# Mutating a nanobody against a FliL family protein

The target was a flagellar basal body-associated FliL family protein from Gammaproteobacteria, possibly a single domain of it.

Target sequence: YVQVRIDIMVMSQQDLSVVEHHQPLIRDAVIELLSKQTEDTLKSLSGREDLRKTLVTTLNETLLPETGKTIIADLLFTKYLYQ

Starting nanobody, numbered sequentially: QVQLVESGGGSVQAGGSLRLSCAASGNISGIKVMGWFRQAPGKEREGVAALITERGSAYYADSVKGRFTVSLDNAKNTVYLQMNSLKPEDTALYYCAAFEPTDDGGVIGDSKFNYWGQGTQVTVSA

In silico complex, binder last:
Amino acid sequence: YVQVRIDIMVMSQQDLSVVEHHQPLIRDAVIELLSKQTEDTLKSLSGREDLRKTLVTTLNETLLPETGKTIIADLLFTKYLYQ
Amino acid sequence: QVQLVESGGGSVQAGGSLRLSCAASGNISGIKVMGWFRQAPGKEREGVAALITERGSAYYADSVKGRFTVSLDNAKNTVYLQMNSLKPEDTALYYCAAFEPTDDGGVIGDSKFNYWGQGTQVTVSA
């Protein structure tokens, strides 16, 4: 099991509101991506960095139909506990 | 409580440079992102630059990429915004802001900046 909290970084208040509005969609995409990762990826520092980059890309693609643009600048793993 | 104090604003001709400073004080150990925002008259406040303190990663609005640089002096708890090749469109009130995460038990949060300075004016004349 892994416990994860992700804080999504955006550069405008408008984009922040979009992220807040689409929380269920974003949560589902995060859970789906995490379920596809190997134990080795989830445990390693390089795997965590690759996951962060992939999440940014995936979430921006997920939101693109709703927003018409790429809005997520980065994300932070503010909780990341593997057991 | 975190306090942020901006300085370094002023008037400059187009093509000039300014360096803004933001001194952070108080209980700053939980701050994960420090950033600069600006608000021009009649416009919404927009993000200009941000620095993720743990990684040292910097992010910039497209309108300032290549011209502005954000940096942090950990010894002084001061974040800087070096603004080069300034344009009249850069005229705005510039705010320093900081993000301290809260654990609300959720999986997804956002970097809603929760500490703000009073702002420092930058005016760029043609």
């Amino acid at each position: 099991y892994v416990q994860v909290r992700i804080d999504i970084m955006v550069m405008s208040q408008q984009d922040l509101s979009v992220v807040e509005h689409h929380q269920p969609l974003i949560r589902d995409a995060v859970i789906e991506l995490l379920s596809k990762q190997t134990e080795d990826t989830l445990k390693s520092l390089s795997g965590r960095e690759d996951l962060r980059k992939t999440l940014v890309t995936t979430l921006n693609e997920t939101l693109l139909p709703e927003t018409g643009k790429t809005i997520i600048a980065d994300l932070l793993f503010t909780k990341y506990l593997y057991q | 409580q975190v306090q942020l104090v901006e300085s370094g604003g002023g008037s400059v001709q187009a093509g000039g440079s300014l360096r803004l400073s933001c001194a952070a004080s108080g209980n700053i150990s939980g701050i994960k992102v420090m950033g600069w925002f600006r608000q021009a008259p009649g416009k919404e406040r927009e993000g200009v630059a941000a620095l993720i303190t743990e990684r040292g990663s910097a992010y910039y609005a497209d309108s300032v990429k290549g011209r502005f640089t954000v940096s942090l002096d950990n010894a002084k708890n001061t974040v800087y915004l070096q603004m080069n090749s300034l344009k009249p469109e850069d005229t705005a009130l510039y705010y320093c802001a900081a993000f301290e995460p809260t654990d609300d038990g959720g999986v997804i949060g956002d970097s809603k900046f929760n500490y703000w300075g009073q702002g420092t004016q930058v005016t760029v004349s043609a």

All structures and binding effects here are computed estimates, and none has been tested experimentally.

## D104→Y, G106→D and G109→T

We began in the binder's CDR3, where D104 formed a salt bridge with target R5, the G106 backbone hydrogen-bonded to that arginine, and G109 paired backbone to backbone with target I6 and I8.

In this mutant, predicted recognition of the target was poorer, so the starting design remained the parent sequence. The complex could not be modeled reliably. Perhaps losing the charge pair hurt, or side chains replacing the glycines crowded the target's strand.

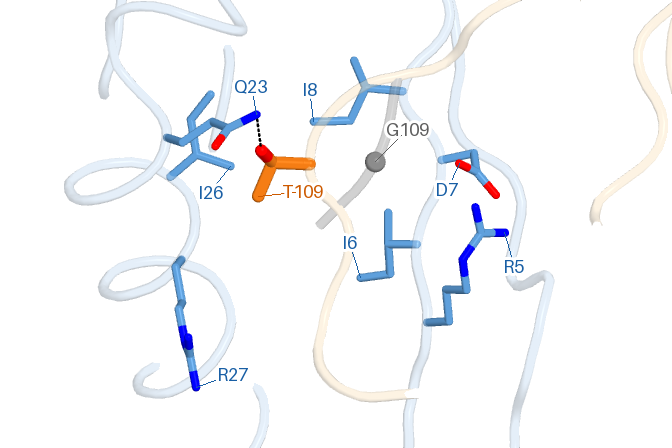
G109→T is shown near target R5, I6, D7 and I8, with the old side chain gray, the new one orange and target residues blue. Throughout, dashed lines are the polar contacts of just the one model drawn; the text goes by what most predictions agree on, which may be fewer bonds.

## V33→Y and D103→Y

In the binder's CDR1, V33 grazed target M9 and L76, while D103 in CDR3 made a salt bridge with target K79.

My guess from the model was that these mutations weakened binding, and neither was kept. The binder's placement became uncertain, leaving no contacts to explain the loss.

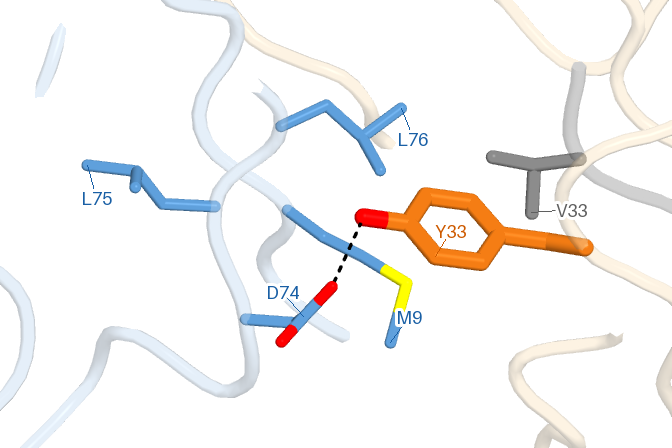
V33→Y is shown with target M9, D74, L75 and L76.

## R55→H and D104→Q

Binder R55, in CDR2, formed a salt bridge with target D74 and lay against the like-charged target R52. D104 paired with target R5.

With both replaced, the binder was expected to bind worse, and the parent sequence stood. No dependable arrangement emerged, but histidine and glutamine are largely uncharged, so losing the salt bridges was a plausible cause.

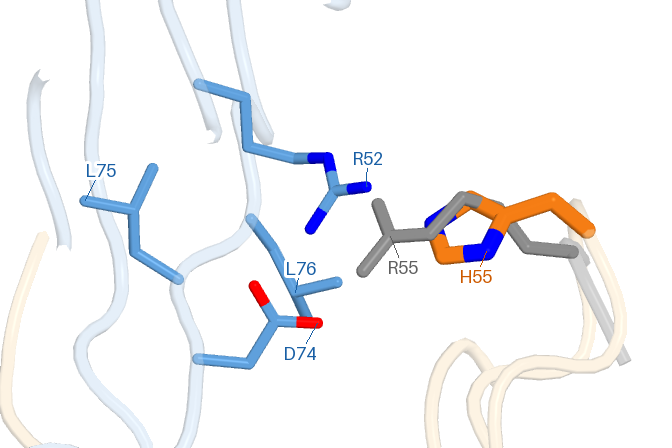
R55→H is shown with target R52, D74, L75 and L76.

## V33→Y, R55→W and V107→Y

These aromatics replaced binder V33, which brushed target M9 and L76; R55, the partner of target D74; and V107, whose backbone bonded to target I6.

Predicted recognition in this mutant was far poorer, and it was dropped. The model could not settle on a complex, so I could not blame any one ring.

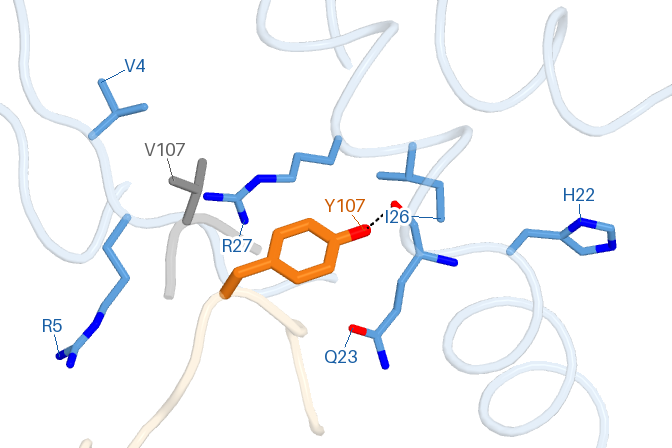
V107→Y is shown with target V4, R5, H22, Q23, I26 and R27.

## D110→L

Binder D110, in CDR3, touched target L16 and made a backbone hydrogen bond to target D7. It also sat near target E20.

My reading of the prediction was that D110→L strengthened binding, and this mutant became the parent sequence. The leucine rested against L16, V19 and E20 on the target's helix, although the bond to D7 was gone. It probably helped by removing repulsion between acids and covering a partly greasy surface.

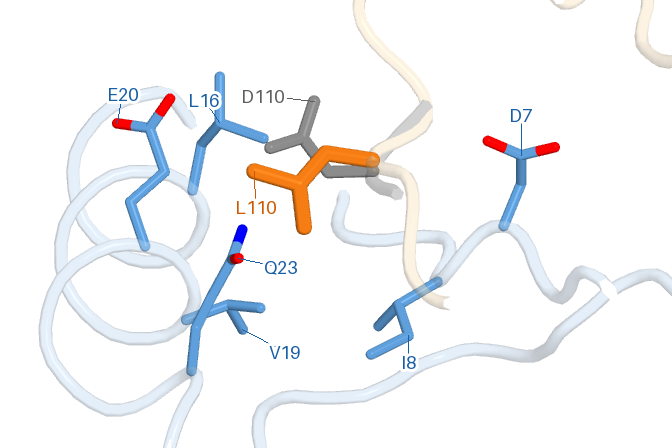
D110→L is shown with target D7, I8, L16, V19, E20 and Q23.

## D104→S and I108→V

Both mutations shortened CDR3 side chains. D104 paired with target R5, and I108 nestled among target I6, I8, R27 and V30.

Once they were made, the binder was predicted to bind worse, so neither carried forward. Serine hardly reached R5, and valine lost contact with I6. Either the missing charge or the thinner packing could have been responsible.

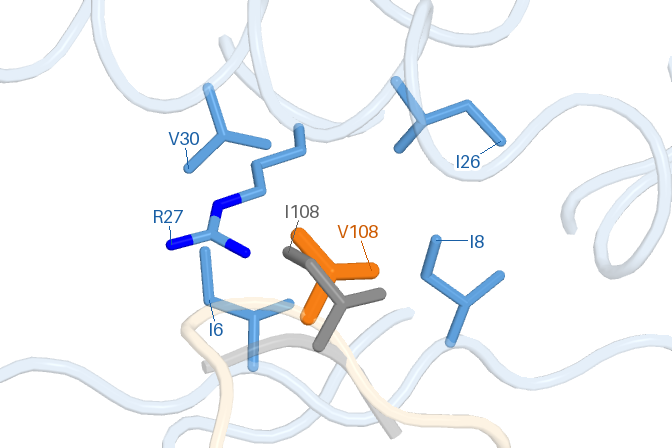
I108→V is shown with target I6, I8, I26, R27 and V30.

## I52→T and D104→E

Binder I52, in CDR2, lay across target M9, D74 and L76, and D104 still held its salt bridge to target R5.

In this mutant, computed recognition was poorer, and the parent sequence stayed. Threonine retained only L76, while glutamate bonded to R5 through its backbone instead of its charge. An acid's length may therefore matter at 104, though reduced hydrophobic cover at 52 was an equally good explanation.

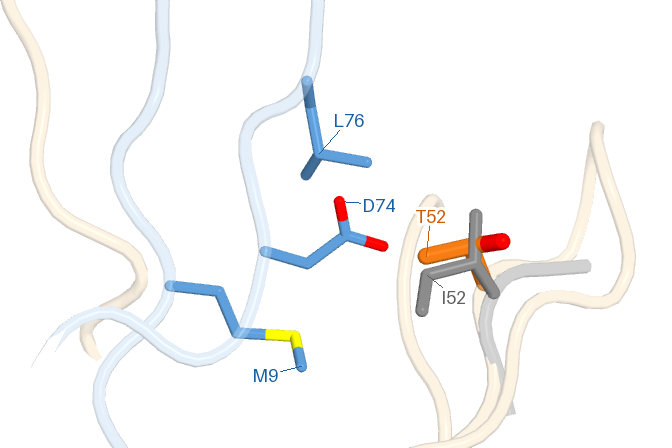
I52→T is shown with target M9, D74 and L76.

## G106→H and F113→I

In the binder's CDR3, G106 made a backbone hydrogen bond to target R5, and F113 leaned on target M11.

I took the model to mean that this pair weakened binding, and it was discarded. Histidine only skimmed target V4 and R5, without the hydrogen bond, and isoleucine made no lasting contact. Position 106 may need glycine's flexibility, or 113 may need a ring's reach.

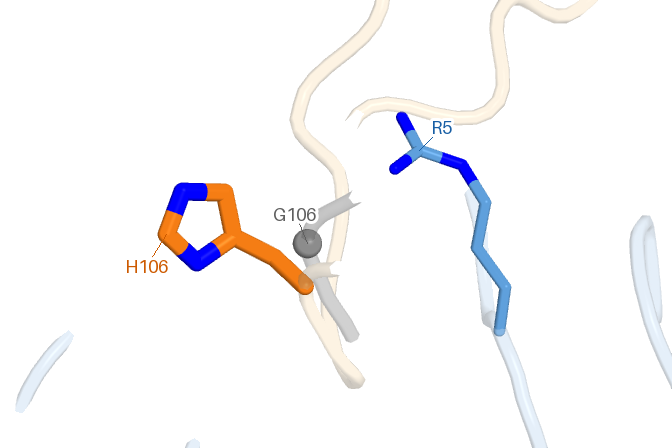
G106→H is shown with target R5.

## D103→L

This mutation put a hydrophobic side chain in place of binder D103, the salt-bridge partner of target K79.

With D103→L, the binder was expected to bind about equally well, and the parent sequence was retained. Leucine found no stable partner, so the salt bridge apparently contributed little, as is common when charges are exposed to water.

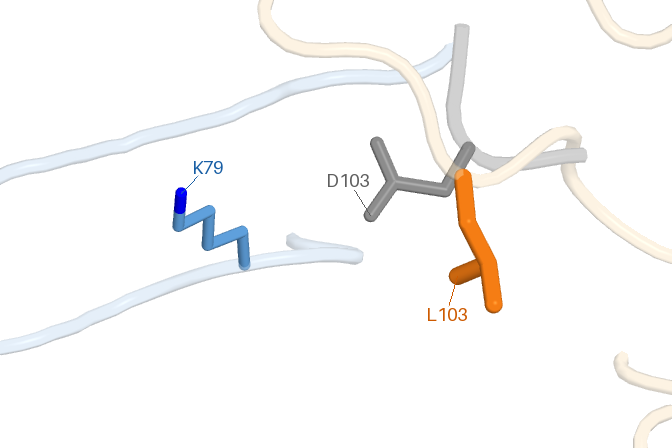
D103→L is shown with target K79.

## V33→L, R55→Q and S111→I

Binder V33 now contacted target M9 and L76, and R55 paired with target D74. S111, in CDR3, touched target M9 and hydrogen-bonded to the backbone of target I8 and V10.

In the triple mutant, predicted recognition was poorer, and it was set aside. Leucine kept only M9, and glutamine disengaged. Isoleucine packed against target D7, I8, M9 and L76 and retained the backbone pairing, but lacked serine's other hydrogen bonds. The added packing seemingly could not repay these losses.

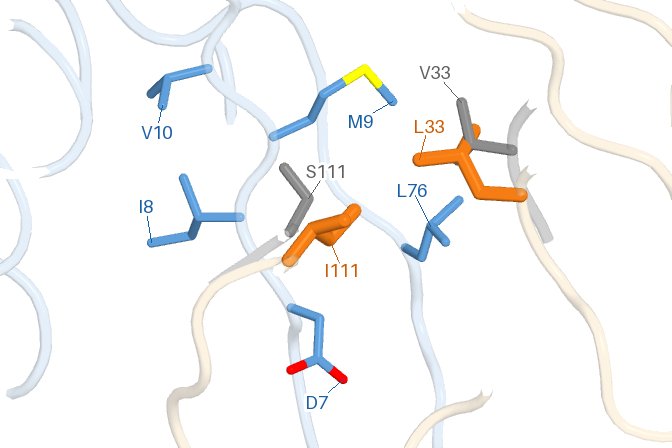
S111→I and V33→L are shown with target D7, I8, M9, V10 and L76.

## V107→H and L110→F

Binder V107 held target I6 through its backbone, while L110 sat on target L16, V19 and E20.

My guess from the prediction was that these mutations strengthened binding, and both entered the parent sequence. Histidine kept the I6 pairing and added a hydrogen bond to the backbone of target V4. Phenylalanine extended leucine's contacts to target I8 and Q23, plausibly filling the space between strand and helix. Either mutation could have supplied the gain.

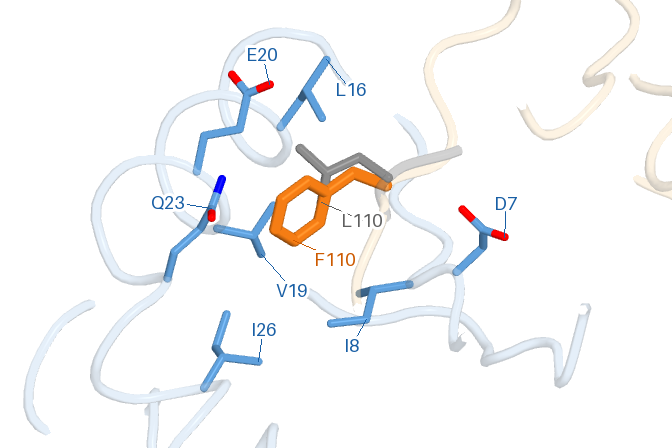
L110→F is shown with target D7, I8, L16, V19, E20, Q23 and I26.

## T53→I, E100→R and I108→L

Neither binder T53, in CDR2, nor E100, in CDR3, touched the target consistently. I108 now rested on target R27 and V30.

With these mutations, the binder was predicted to bind about equally well, so the parent sequence was unchanged. Positions 53 and 100 stayed uninvolved. Leucine contacted target I6, I8, I26 and R27, but the contacts did not explain why this broader packing brought no net benefit.

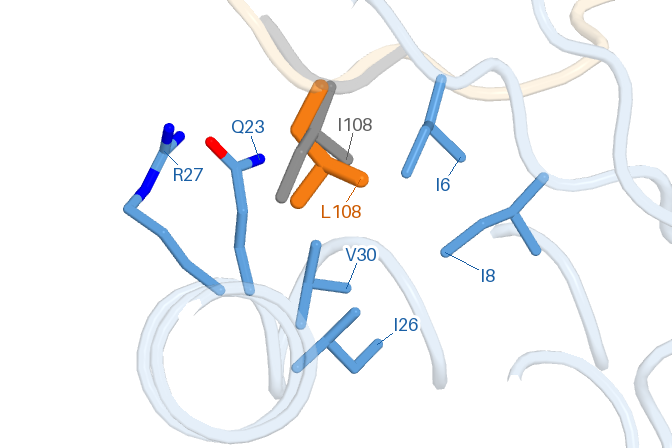
I108→L is shown with target I6, I8, Q23, I26, R27 and V30.

## T53→I, I108→L and F113→W

Here two of those mutations returned alongside F113→W. In the parent sequence, T53 had no regular partner, I108 touched target R27 and V30, and F113 touched target M11.

In this mutant, modeled recognition was better, and all three mutations were adopted. Positions 53 and 108 behaved as in the previous mutant. Tryptophan covered target M9 and M11 and hydrogen-bonded to the backbone of target V10, as its indole NH allows. That made it the likeliest contributor, although the previous mutant also differed by carrying E100→R.

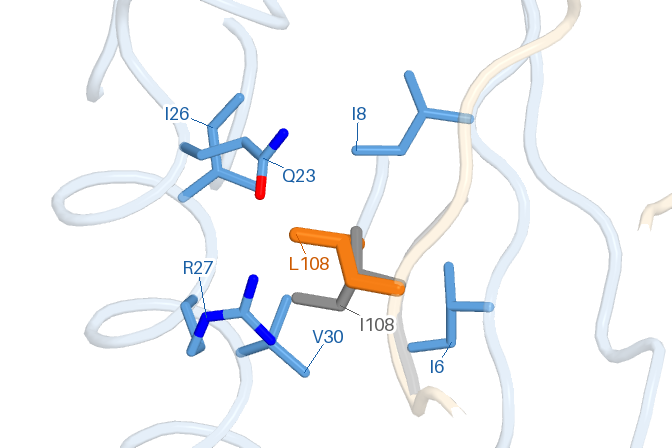
I108→L is shown in this mutant with target I6, I8, Q23, I26, R27 and V30.

## Y59→F and F99→R

Binder Y59, in CDR2, lay on target M9, M11 and A73. F99, in CDR3, lay on target D7.

My inference from the model was that the pair weakened binding, and it was not kept. Phenylalanine lost M9. Arginine formed a salt bridge with D7, bonded to the backbone of target I8 and touched M9, but binder S111 lost its backbone pairing with I8. The new polar contacts may have come at the expense of that pairing.

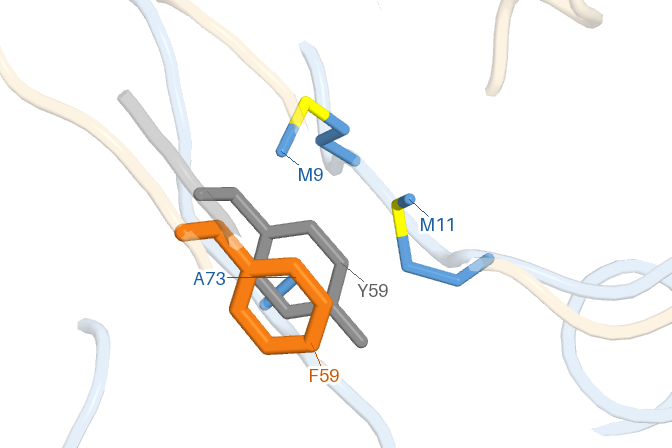
Y59→F is shown with target M9, M11 and A73.

## H107→F and K112→Y

Binder H107 bonded to the backbone of target V4 and I6. K112, also in CDR3, touched target L16 and formed a salt bridge with target E20.

With both mutations, the binder was expected to bind better, giving a new parent sequence. Phenylalanine gave up the V4 bond, kept I6 and settled on target R27, V30 and I31. Tyrosine traded the salt bridge for packing on target V10, S12, Q13 and L16, plus a hydrogen bond to the Q13 backbone. Together, the rings probably buried enough surface to outweigh the lost polar contacts.

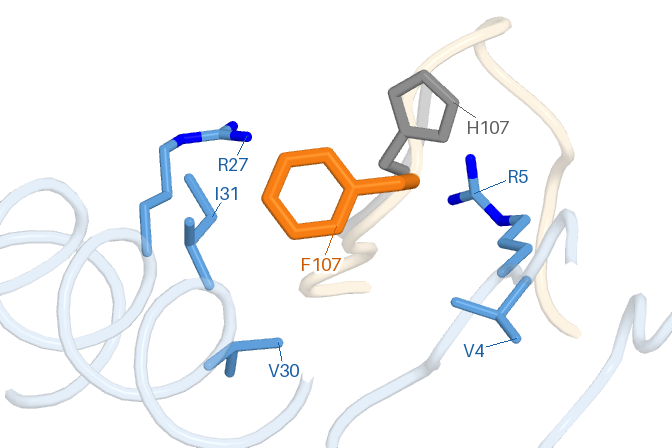
H107→F is shown with target V4, R5, R27, V30 and I31.

## Y59→M and Y112→S

Binder Y59 now touched target M11 and A73, while Y112 spanned target V10, S12, Q13 and L16.

In this mutant, predicted recognition was far poorer, and the parent sequence stood. Methionine added contacts with target M9 and D74, but serine merely grazed L16. I suspected the loss of Y112 most, though it was not tested alone.

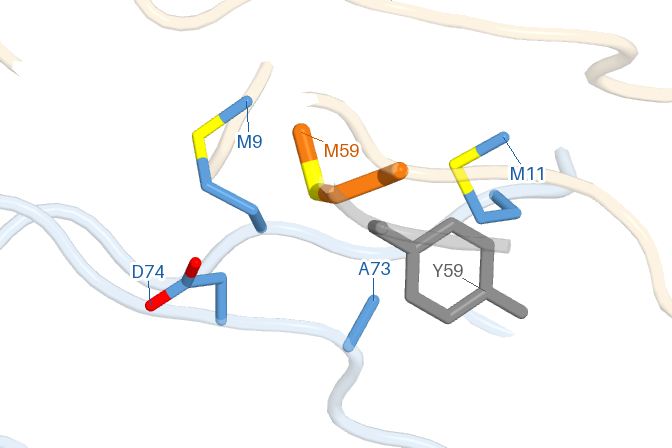
Y59→M is shown with target M9, M11, A73 and D74.

## What the predictions favored

The best design carried T53→I, V107→F, I108→L, D110→F, K112→Y and F113→W. It had a confidently modeled interface and was predicted to bind far better than the start.

Final sequence: QVQLVESGGGSVQAGGSLRLSCAASGNISGIKVMGWFRQAPGKEREGVAALIIERGSAYYADSVKGRFTVSLDNAKNTVYLQMNSLKPEDTALYYCAAFEPTDDGGFLGFSYWNYWGQGTQVTVSA

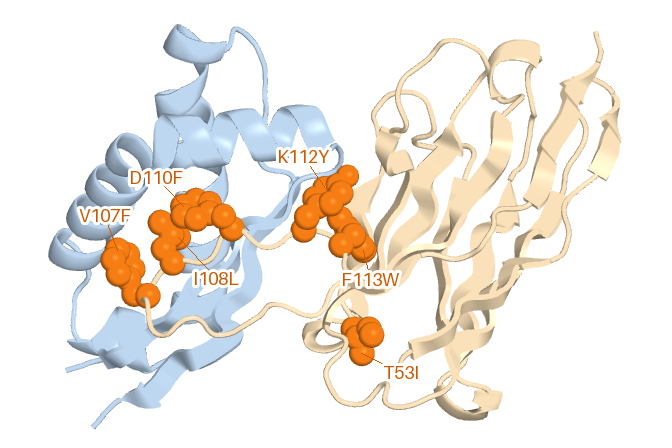
The final complex is shown with the target pale blue, the binder pale orange and the side chains that differ from the start as orange spheres.

The predictions favored a CDR3 that paired its backbone with target I6 and I8, through binder positions 107 and 109, and laid large hydrophobic side chains alongside. Phenylalanine at 107 and leucine at 108 covered the helix from target I26 to I31, and phenylalanine at 110 reached between strand and helix. Tyrosine at 112 and tryptophan at 113 combined packing with hydrogen bonds to the target's backbone around V10 to Q13.

They also favored keeping binder D104 and R55 opposite target R5 and D74, glycines at 106 and 109, and V33, I52 and Y59 over the patch formed by target M9, M11, A73 and L76. That evidence was less direct, because these residues only changed in combinations. The charge at binder 103 appeared dispensable.

The clearest thing to avoid was an acid at binder 110, beside target E20. Shrinking the side chains at 108, 112 or 113 also accompanied weaker predicted binding, and extra contacts offered no assurance of a gain when existing hydrogen bonds or packing were lost.